Side-chain swaps in a minibinder against an HTH asnC-type domain-containing protein

The binder covered a patch of the target where a helical stretch lies beside a β-strand. The third strand of the 71-residue binder paired with that target strand through backbone hydrogen bonds, while the binder's helix and the loop before it met the helical stretch. Nothing was tested at the bench: all structures and binding effects here were computed.

Target sequence: MSKKALKKSLDNVDQRILSLLQENGALSNAELGDSLSMSVTPCWRRRKKLEEEGVIIGYQANLDRKQLGYDVLAFVQVRFGQHTAEDPDLFDKKMLDLPQILLCHKVTGEADYILMVVAEDLEAYGKFVEDVLRKQPGIISIQSSLSLREVKHIYKIPI

Starting binder sequence: HEEDKEVREVEIVYGGISFRIRLVLGDDGSASITVRFRDDDDDSNDEDYREGWKQVVPTIRAFKAEIKRRQ

Each mutant carried one swap in the binder and was compared with the baseline, the best design up to that point.

The first swap was p.Val35Ile, in the pairing strand, where valine had shared only backbone hydrogen bonding with target Ser144. The predicted effect was positive, and the mutant became the baseline. Isoleucine kept the pairing and also rested against target Ser144 and Leu146. Its extra carbon probably filled spare room while preserving the β-branched shape that suits a strand.

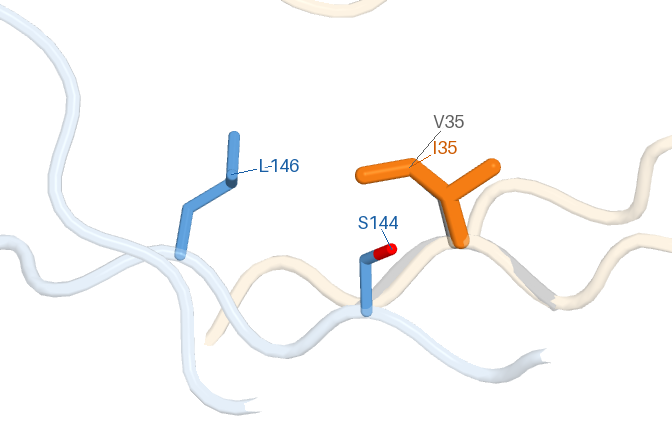
The p.Val35Ile swap beside target Ser144 and Leu146, with the old side chain in gray, the new one in orange and target residues in blue. Here and below, any dashes link polar atoms that lie close in one sampled model; a bond that most other predictions lack is treated as absent in the text.

Next, p.Ile35Leu exchanged that isoleucine, with its contacts to target Ser144 and Leu146, for its isomer. Predicted binding was weaker, so isoleucine stayed. Leucine retained the backbone pairing but lost both side-chain contacts, and binder Asn45 lost its backbone hydrogen bond to target Arg134. Since the two isomers are the same size, the position of the branch seemed to matter.

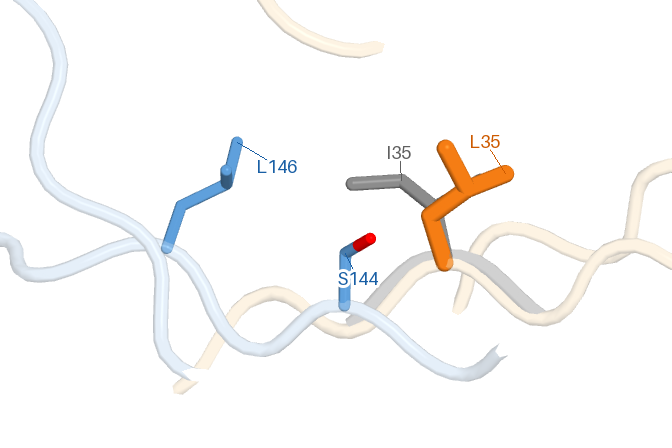
Position 35 in p.Ile35Leu, with target Ser144 and Leu146.

In the binder's loop, p.Asn45Pro replaced the asparagine whose backbone bonded to target Arg134. This mutant scored above the baseline and took its place. Proline itself only grazed Arg134, but the backbone of neighboring Ser44 now bonded to that arginine. The proline ring restricts backbone rotation and may have held the loop in a suitable shape.

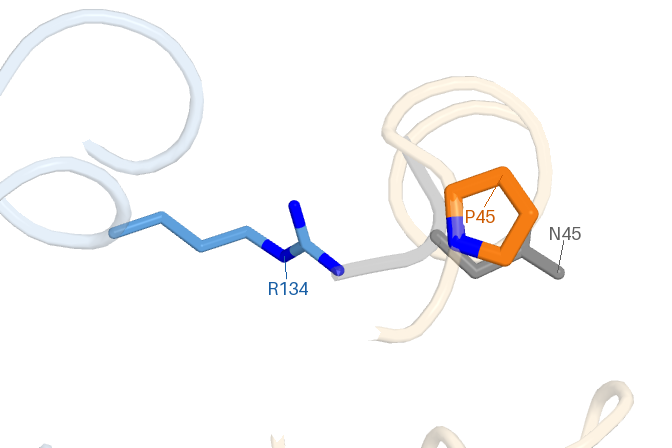
The loop swap p.Asn45Pro near target Arg134.

With p.Pro45Val, the proline at the fringe of target Arg134 gave way to a nonpolar residue of similar size. The predicted effect was negative, and proline was retained. Valine made equally little contact, and binder Ser44 traded its backbone hydrogen bond to Arg134 for one through its side chain. This suggested that proline contributed through loop geometry more than through nonpolar bulk.

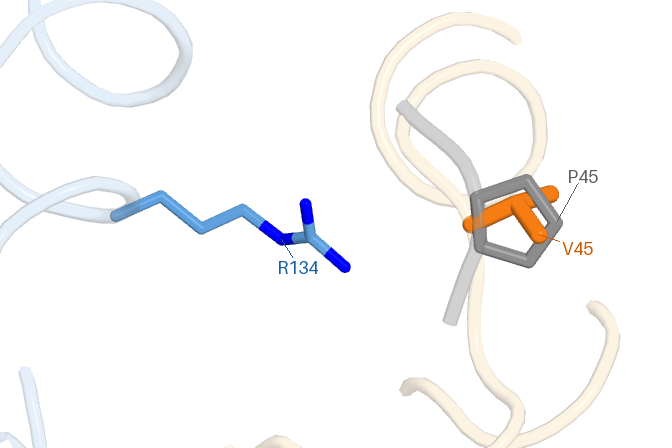
Target Arg134 and the two side chains of p.Pro45Val.

At the end of the pairing strand, p.Asp39Met changed an aspartate that formed a salt bridge with target Arg134. The mutant scored below the baseline and was set aside. Methionine lay against target Arg134, Ile140 and Ile142 and added backbone pairing with Ile140, while binder Phe37 reached target Val129. These gains apparently could not repay the loss of a negative charge beside the arginine.

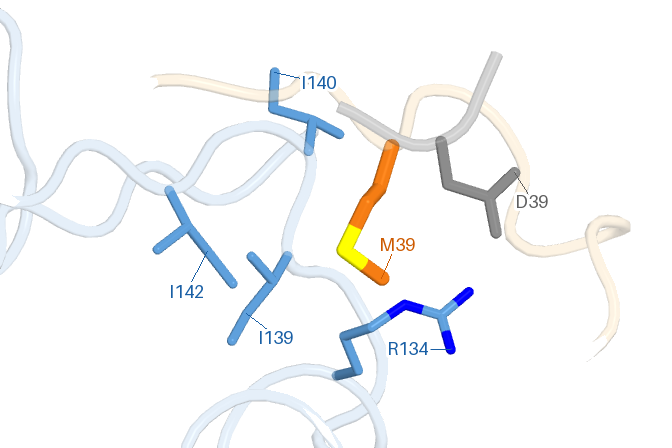
The p.Asp39Met swap among target Arg134, Ile139, Ile140 and Ile142.

On the binder's helix, p.Arg61Lys altered the salt-bridge partner of target Glu123. Predicted binding was essentially unchanged, and the baseline kept arginine. Lysine gave up the bridge and leaned on target Leu122. Either the bridge was worth little, as is common for ion pairs exposed to water, or the new contact offset its loss.

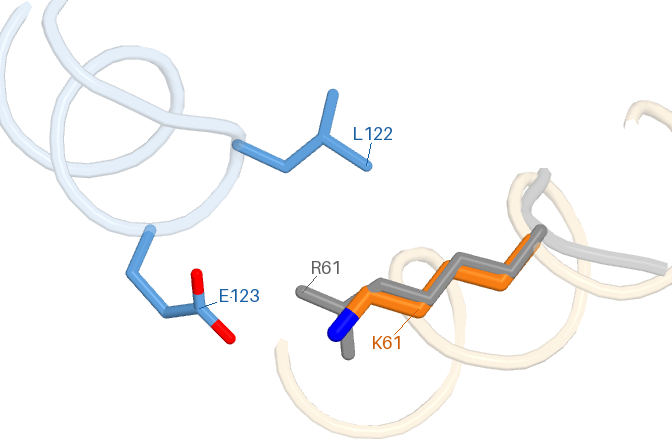
The p.Arg61Lys swap next to target Leu122 and Glu123.

The swap p.Phe37Leu concerned a strand residue that sat against target Arg134 and Ile142 and paired with the Ile142 backbone. Its predicted effect was neutral, and it was not adopted. Leucine reproduced all of these contacts, so an aromatic ring did not appear necessary to make them.

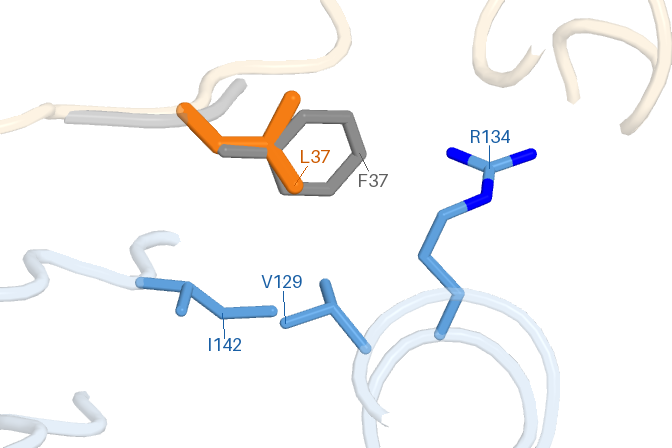
Position 37 in p.Phe37Leu, with target Val129, Arg134 and Ile142.

In p.Val57Leu, a helix valine that touched target Leu122 was lengthened. Binding was predicted to be weaker, and valine remained. Leucine contacted target Glu123 as well as Leu122, but binder Ile60 lost touch with target Leu146. The larger side chain may have nudged the helix out of its close fit.

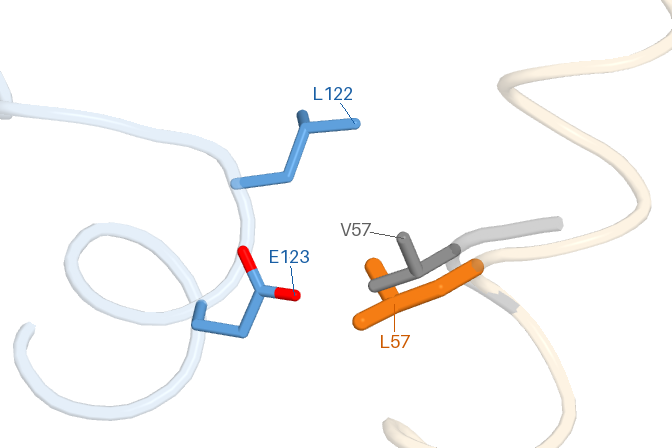
The helix swap p.Val57Leu facing target Leu122 and Glu123.

Then p.Phe37Tyr added a hydroxyl to the ring lying against target Arg134 and Ile142. Predicted binding was stronger, and this mutant became the baseline. Tyrosine preserved the earlier contacts and hydrogen-bonded to Arg134, and the backbone of binder Pro45 gained a bond to the same arginine. As leucine had merely matched phenylalanine, the benefit most likely came from placing a polar group within reach of Arg134.

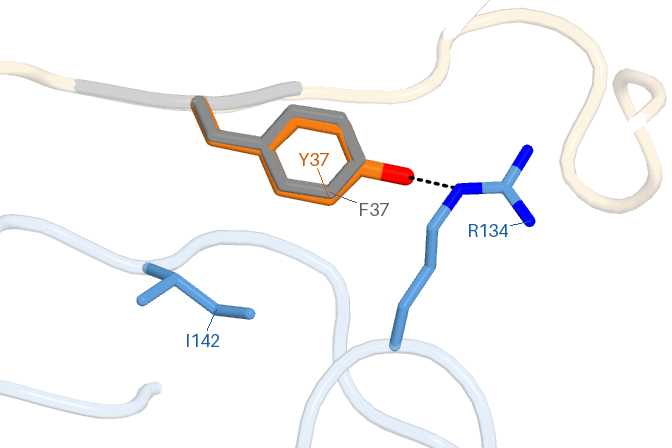
Target Arg134 and Ile142 around p.Phe37Tyr.

The swap p.Pro45Asp put a negative charge in place of the proline, whose backbone now bonded to target Arg134. It scored below the baseline and was dropped. Aspartate kept that bond but formed no salt bridge, and binder Ser44 lost its own backbone bond to Arg134, although binder Arg36 came to rest on target Gln143. Proline had now outscored asparagine, valine and aspartate, consistent with a loop that benefited from rigidity.

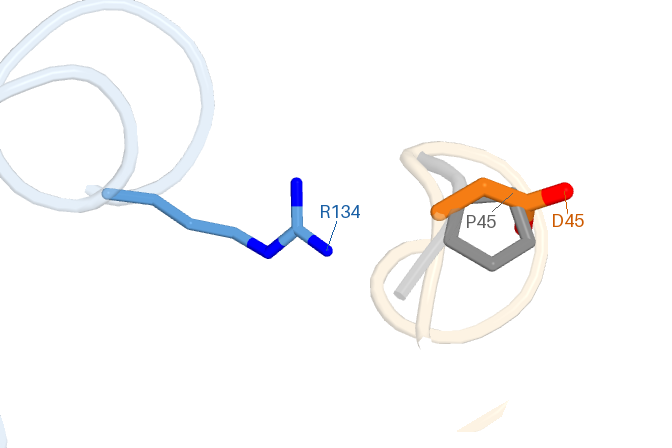
The p.Pro45Asp swap beside target Arg134.

Binder Tyr49, changed in p.Tyr49Thr, stretched across target Gly126, Val129, Glu130 and Arg134 and hydrogen-bonded to the Gly126 backbone. The predicted effect was strongly negative, so tyrosine stayed. Threonine still touched Glu130 and Arg134, even bonding to the latter, but no longer reached Gly126 or Val129. Binder Arg38 also lost contact with target Ser141, and Pro45 lost its bond to Arg134. Glycine leaves a hollow on a helix surface, which the small threonine was probably unable to cover.

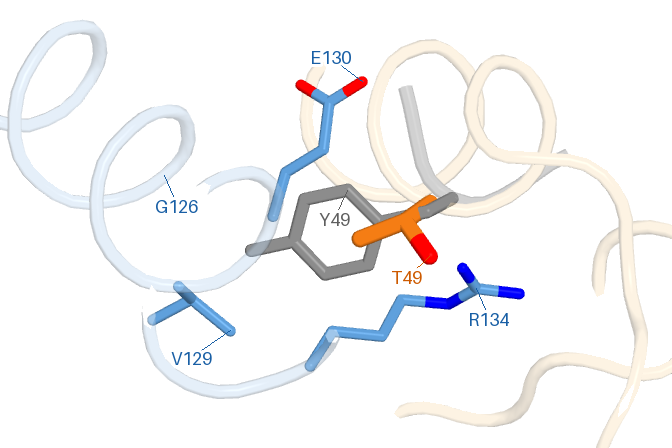
The p.Tyr49Thr swap over target Gly126, Val129, Glu130 and Arg134.

In p.Ile60Val, a carbon was trimmed from a helix residue touching target Leu122 and Leu146. The mutant scored level with the baseline, which kept isoleucine. Valine reached only Leu122; elsewhere, binder Ile35 slipped off target Ser144 while Arg36 met target Gln143. The site seemed to tolerate a slightly smaller nonpolar group.

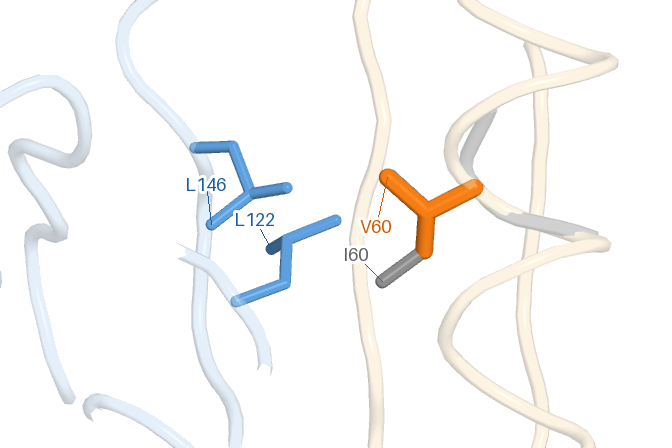
Position 60 in p.Ile60Val, with target Leu122 and Leu146.

The swap p.Arg61Lys, at the salt bridge to target Glu123, was then made on the tyrosine-bearing baseline. Predicted binding again held steady, and arginine stayed. As before, lysine exchanged the bridge for contact with target Leu122, suggesting that this position was indifferent to the change at position 37.

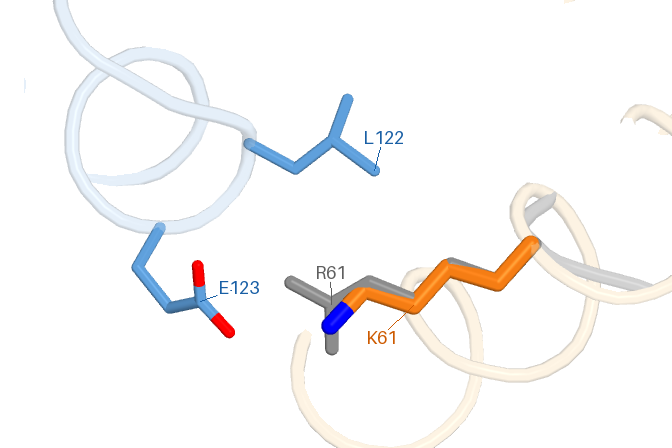
Target Leu122 and Glu123 with p.Arg61Lys in the Tyr37 background.

On the binder's second strand, p.Ile17Leu changed a residue that scarcely reached target Arg134. The predicted effect was negative, and the swap was discarded. Leucine was just as marginal, so the interface contacts offered no explanation. One possibility is that β-branched isoleucine better supported the binder's own sheet.

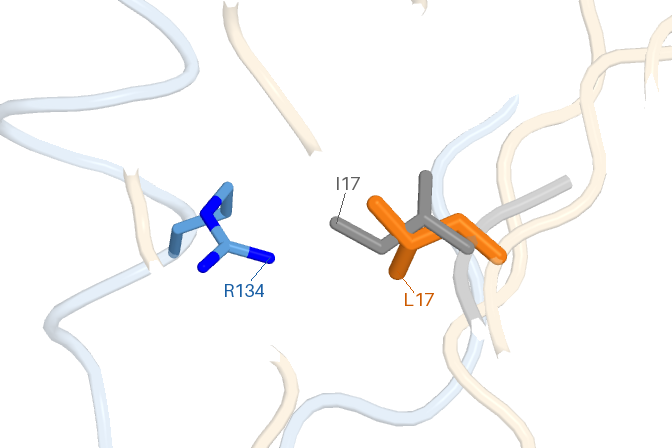
The p.Ile17Leu swap and target Arg134.

With p.Arg61His, the partner of target Glu123 became a shorter, mostly uncharged residue. This made no appreciable difference to predicted binding, and the baseline stood. Histidine formed no salt bridge and only brushed target Leu122. With little to offset the loss, the bridge itself appeared dispensable, in keeping with the lysine mutants.

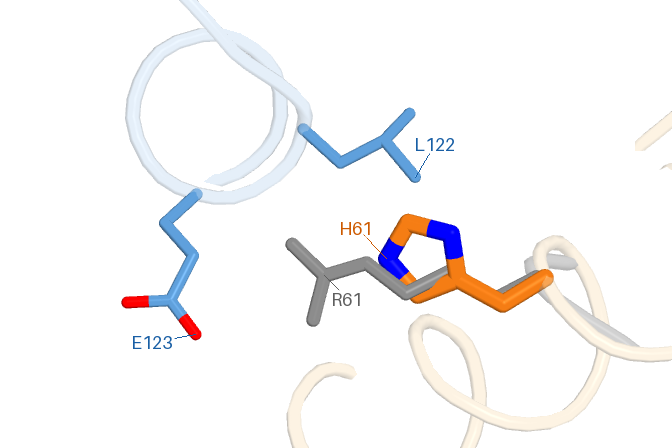
The p.Arg61His swap near target Leu122 and Glu123.

Another helix arginine, which lay against target Glu130 and formed a salt bridge with it, was exchanged in p.Arg50Leu. The mutant scored far below the baseline and was not kept. Leucine still touched Glu130 but could not pair with its charge, and the contacts of binder Arg38 with target Ser141 and of Pro45 with target Arg134 disappeared. Binder Asp46 also sat near Glu130, so Arg50 may have been easing the repulsion between two acids.

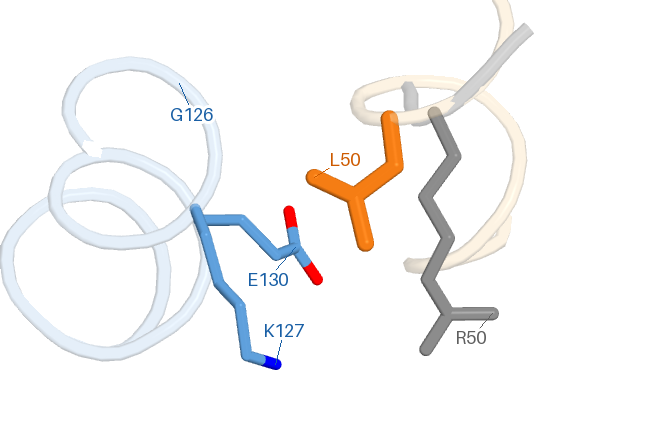
The p.Arg50Leu swap opposite target Gly126, Lys127 and Glu130.

In the pairing strand, p.Thr34Asp replaced a threonine that rested on target Ser145. The predicted effect was neutral, and threonine remained. Aspartate kept the contact and added a hydrogen bond to Ser145, whose value may have been canceled by the cost of shedding water or by aspartate's poor strand propensity.

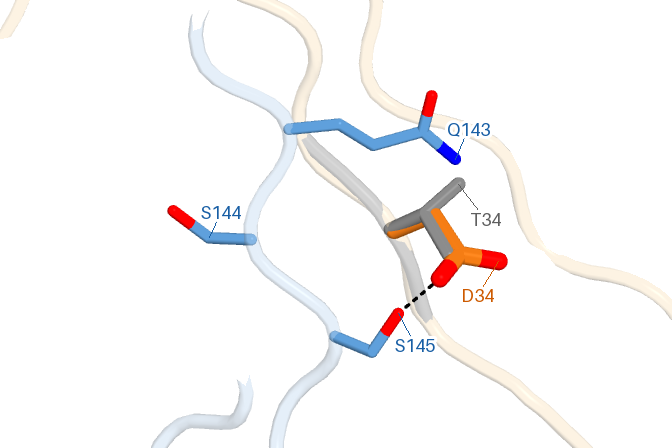
Position 34 in p.Thr34Asp, with target Gln143, Ser144 and Ser145.

The best design overall was p.Val35Ile + p.Phe37Tyr + p.Asn45Pro. It scored far above the starting binder, and its interface was predicted with confidence.

Final binder sequence: HEEDKEVREVEIVYGGISFRIRLVLGDDGSASITIRYRDDDDDSPDEDYREGWKQVVPTIRAFKAEIKRRQ

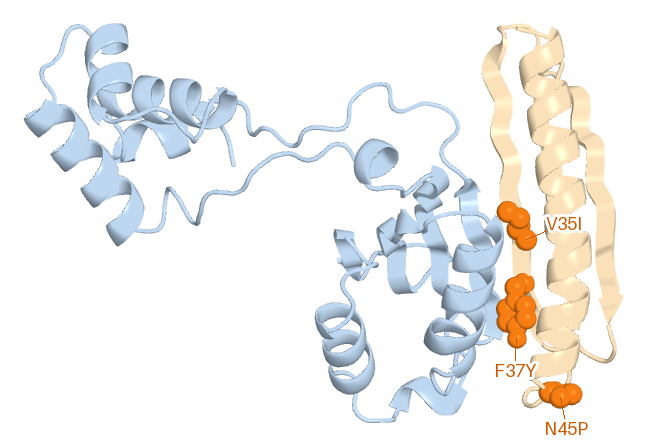
The final complex, with the target in pale blue, the binder in pale orange and the side chains that differ from the start as orange spheres.

The predictions favored a binder that paired its backbone with target Ile142, Ser144 and Leu146, with isoleucine at binder position 35 fitting against the latter two. They also favored surrounding target Arg134 with polar partners: a tyrosine hydroxyl at binder position 37, an acid at 39, and the backbone of a loop with proline at 45. On the binder's helix, the largest predicted dependence was on Tyr49, which covered target Gly126 and Val129, and Arg50, which paired with target Glu130. Binder Trp53 against target Leu122, Tyr125 and Gly126, and Asp46 bridging to target Arg134 and Lys135, were also part of the interface but were never varied.

Binder positions 34, 60 and 61 tolerated the swaps tried. The predictions argued against shrinking Tyr49, removing the charge at 39 or 50, replacing Pro45, and putting leucine in place of the β-branched residues at 17, 35 and 57.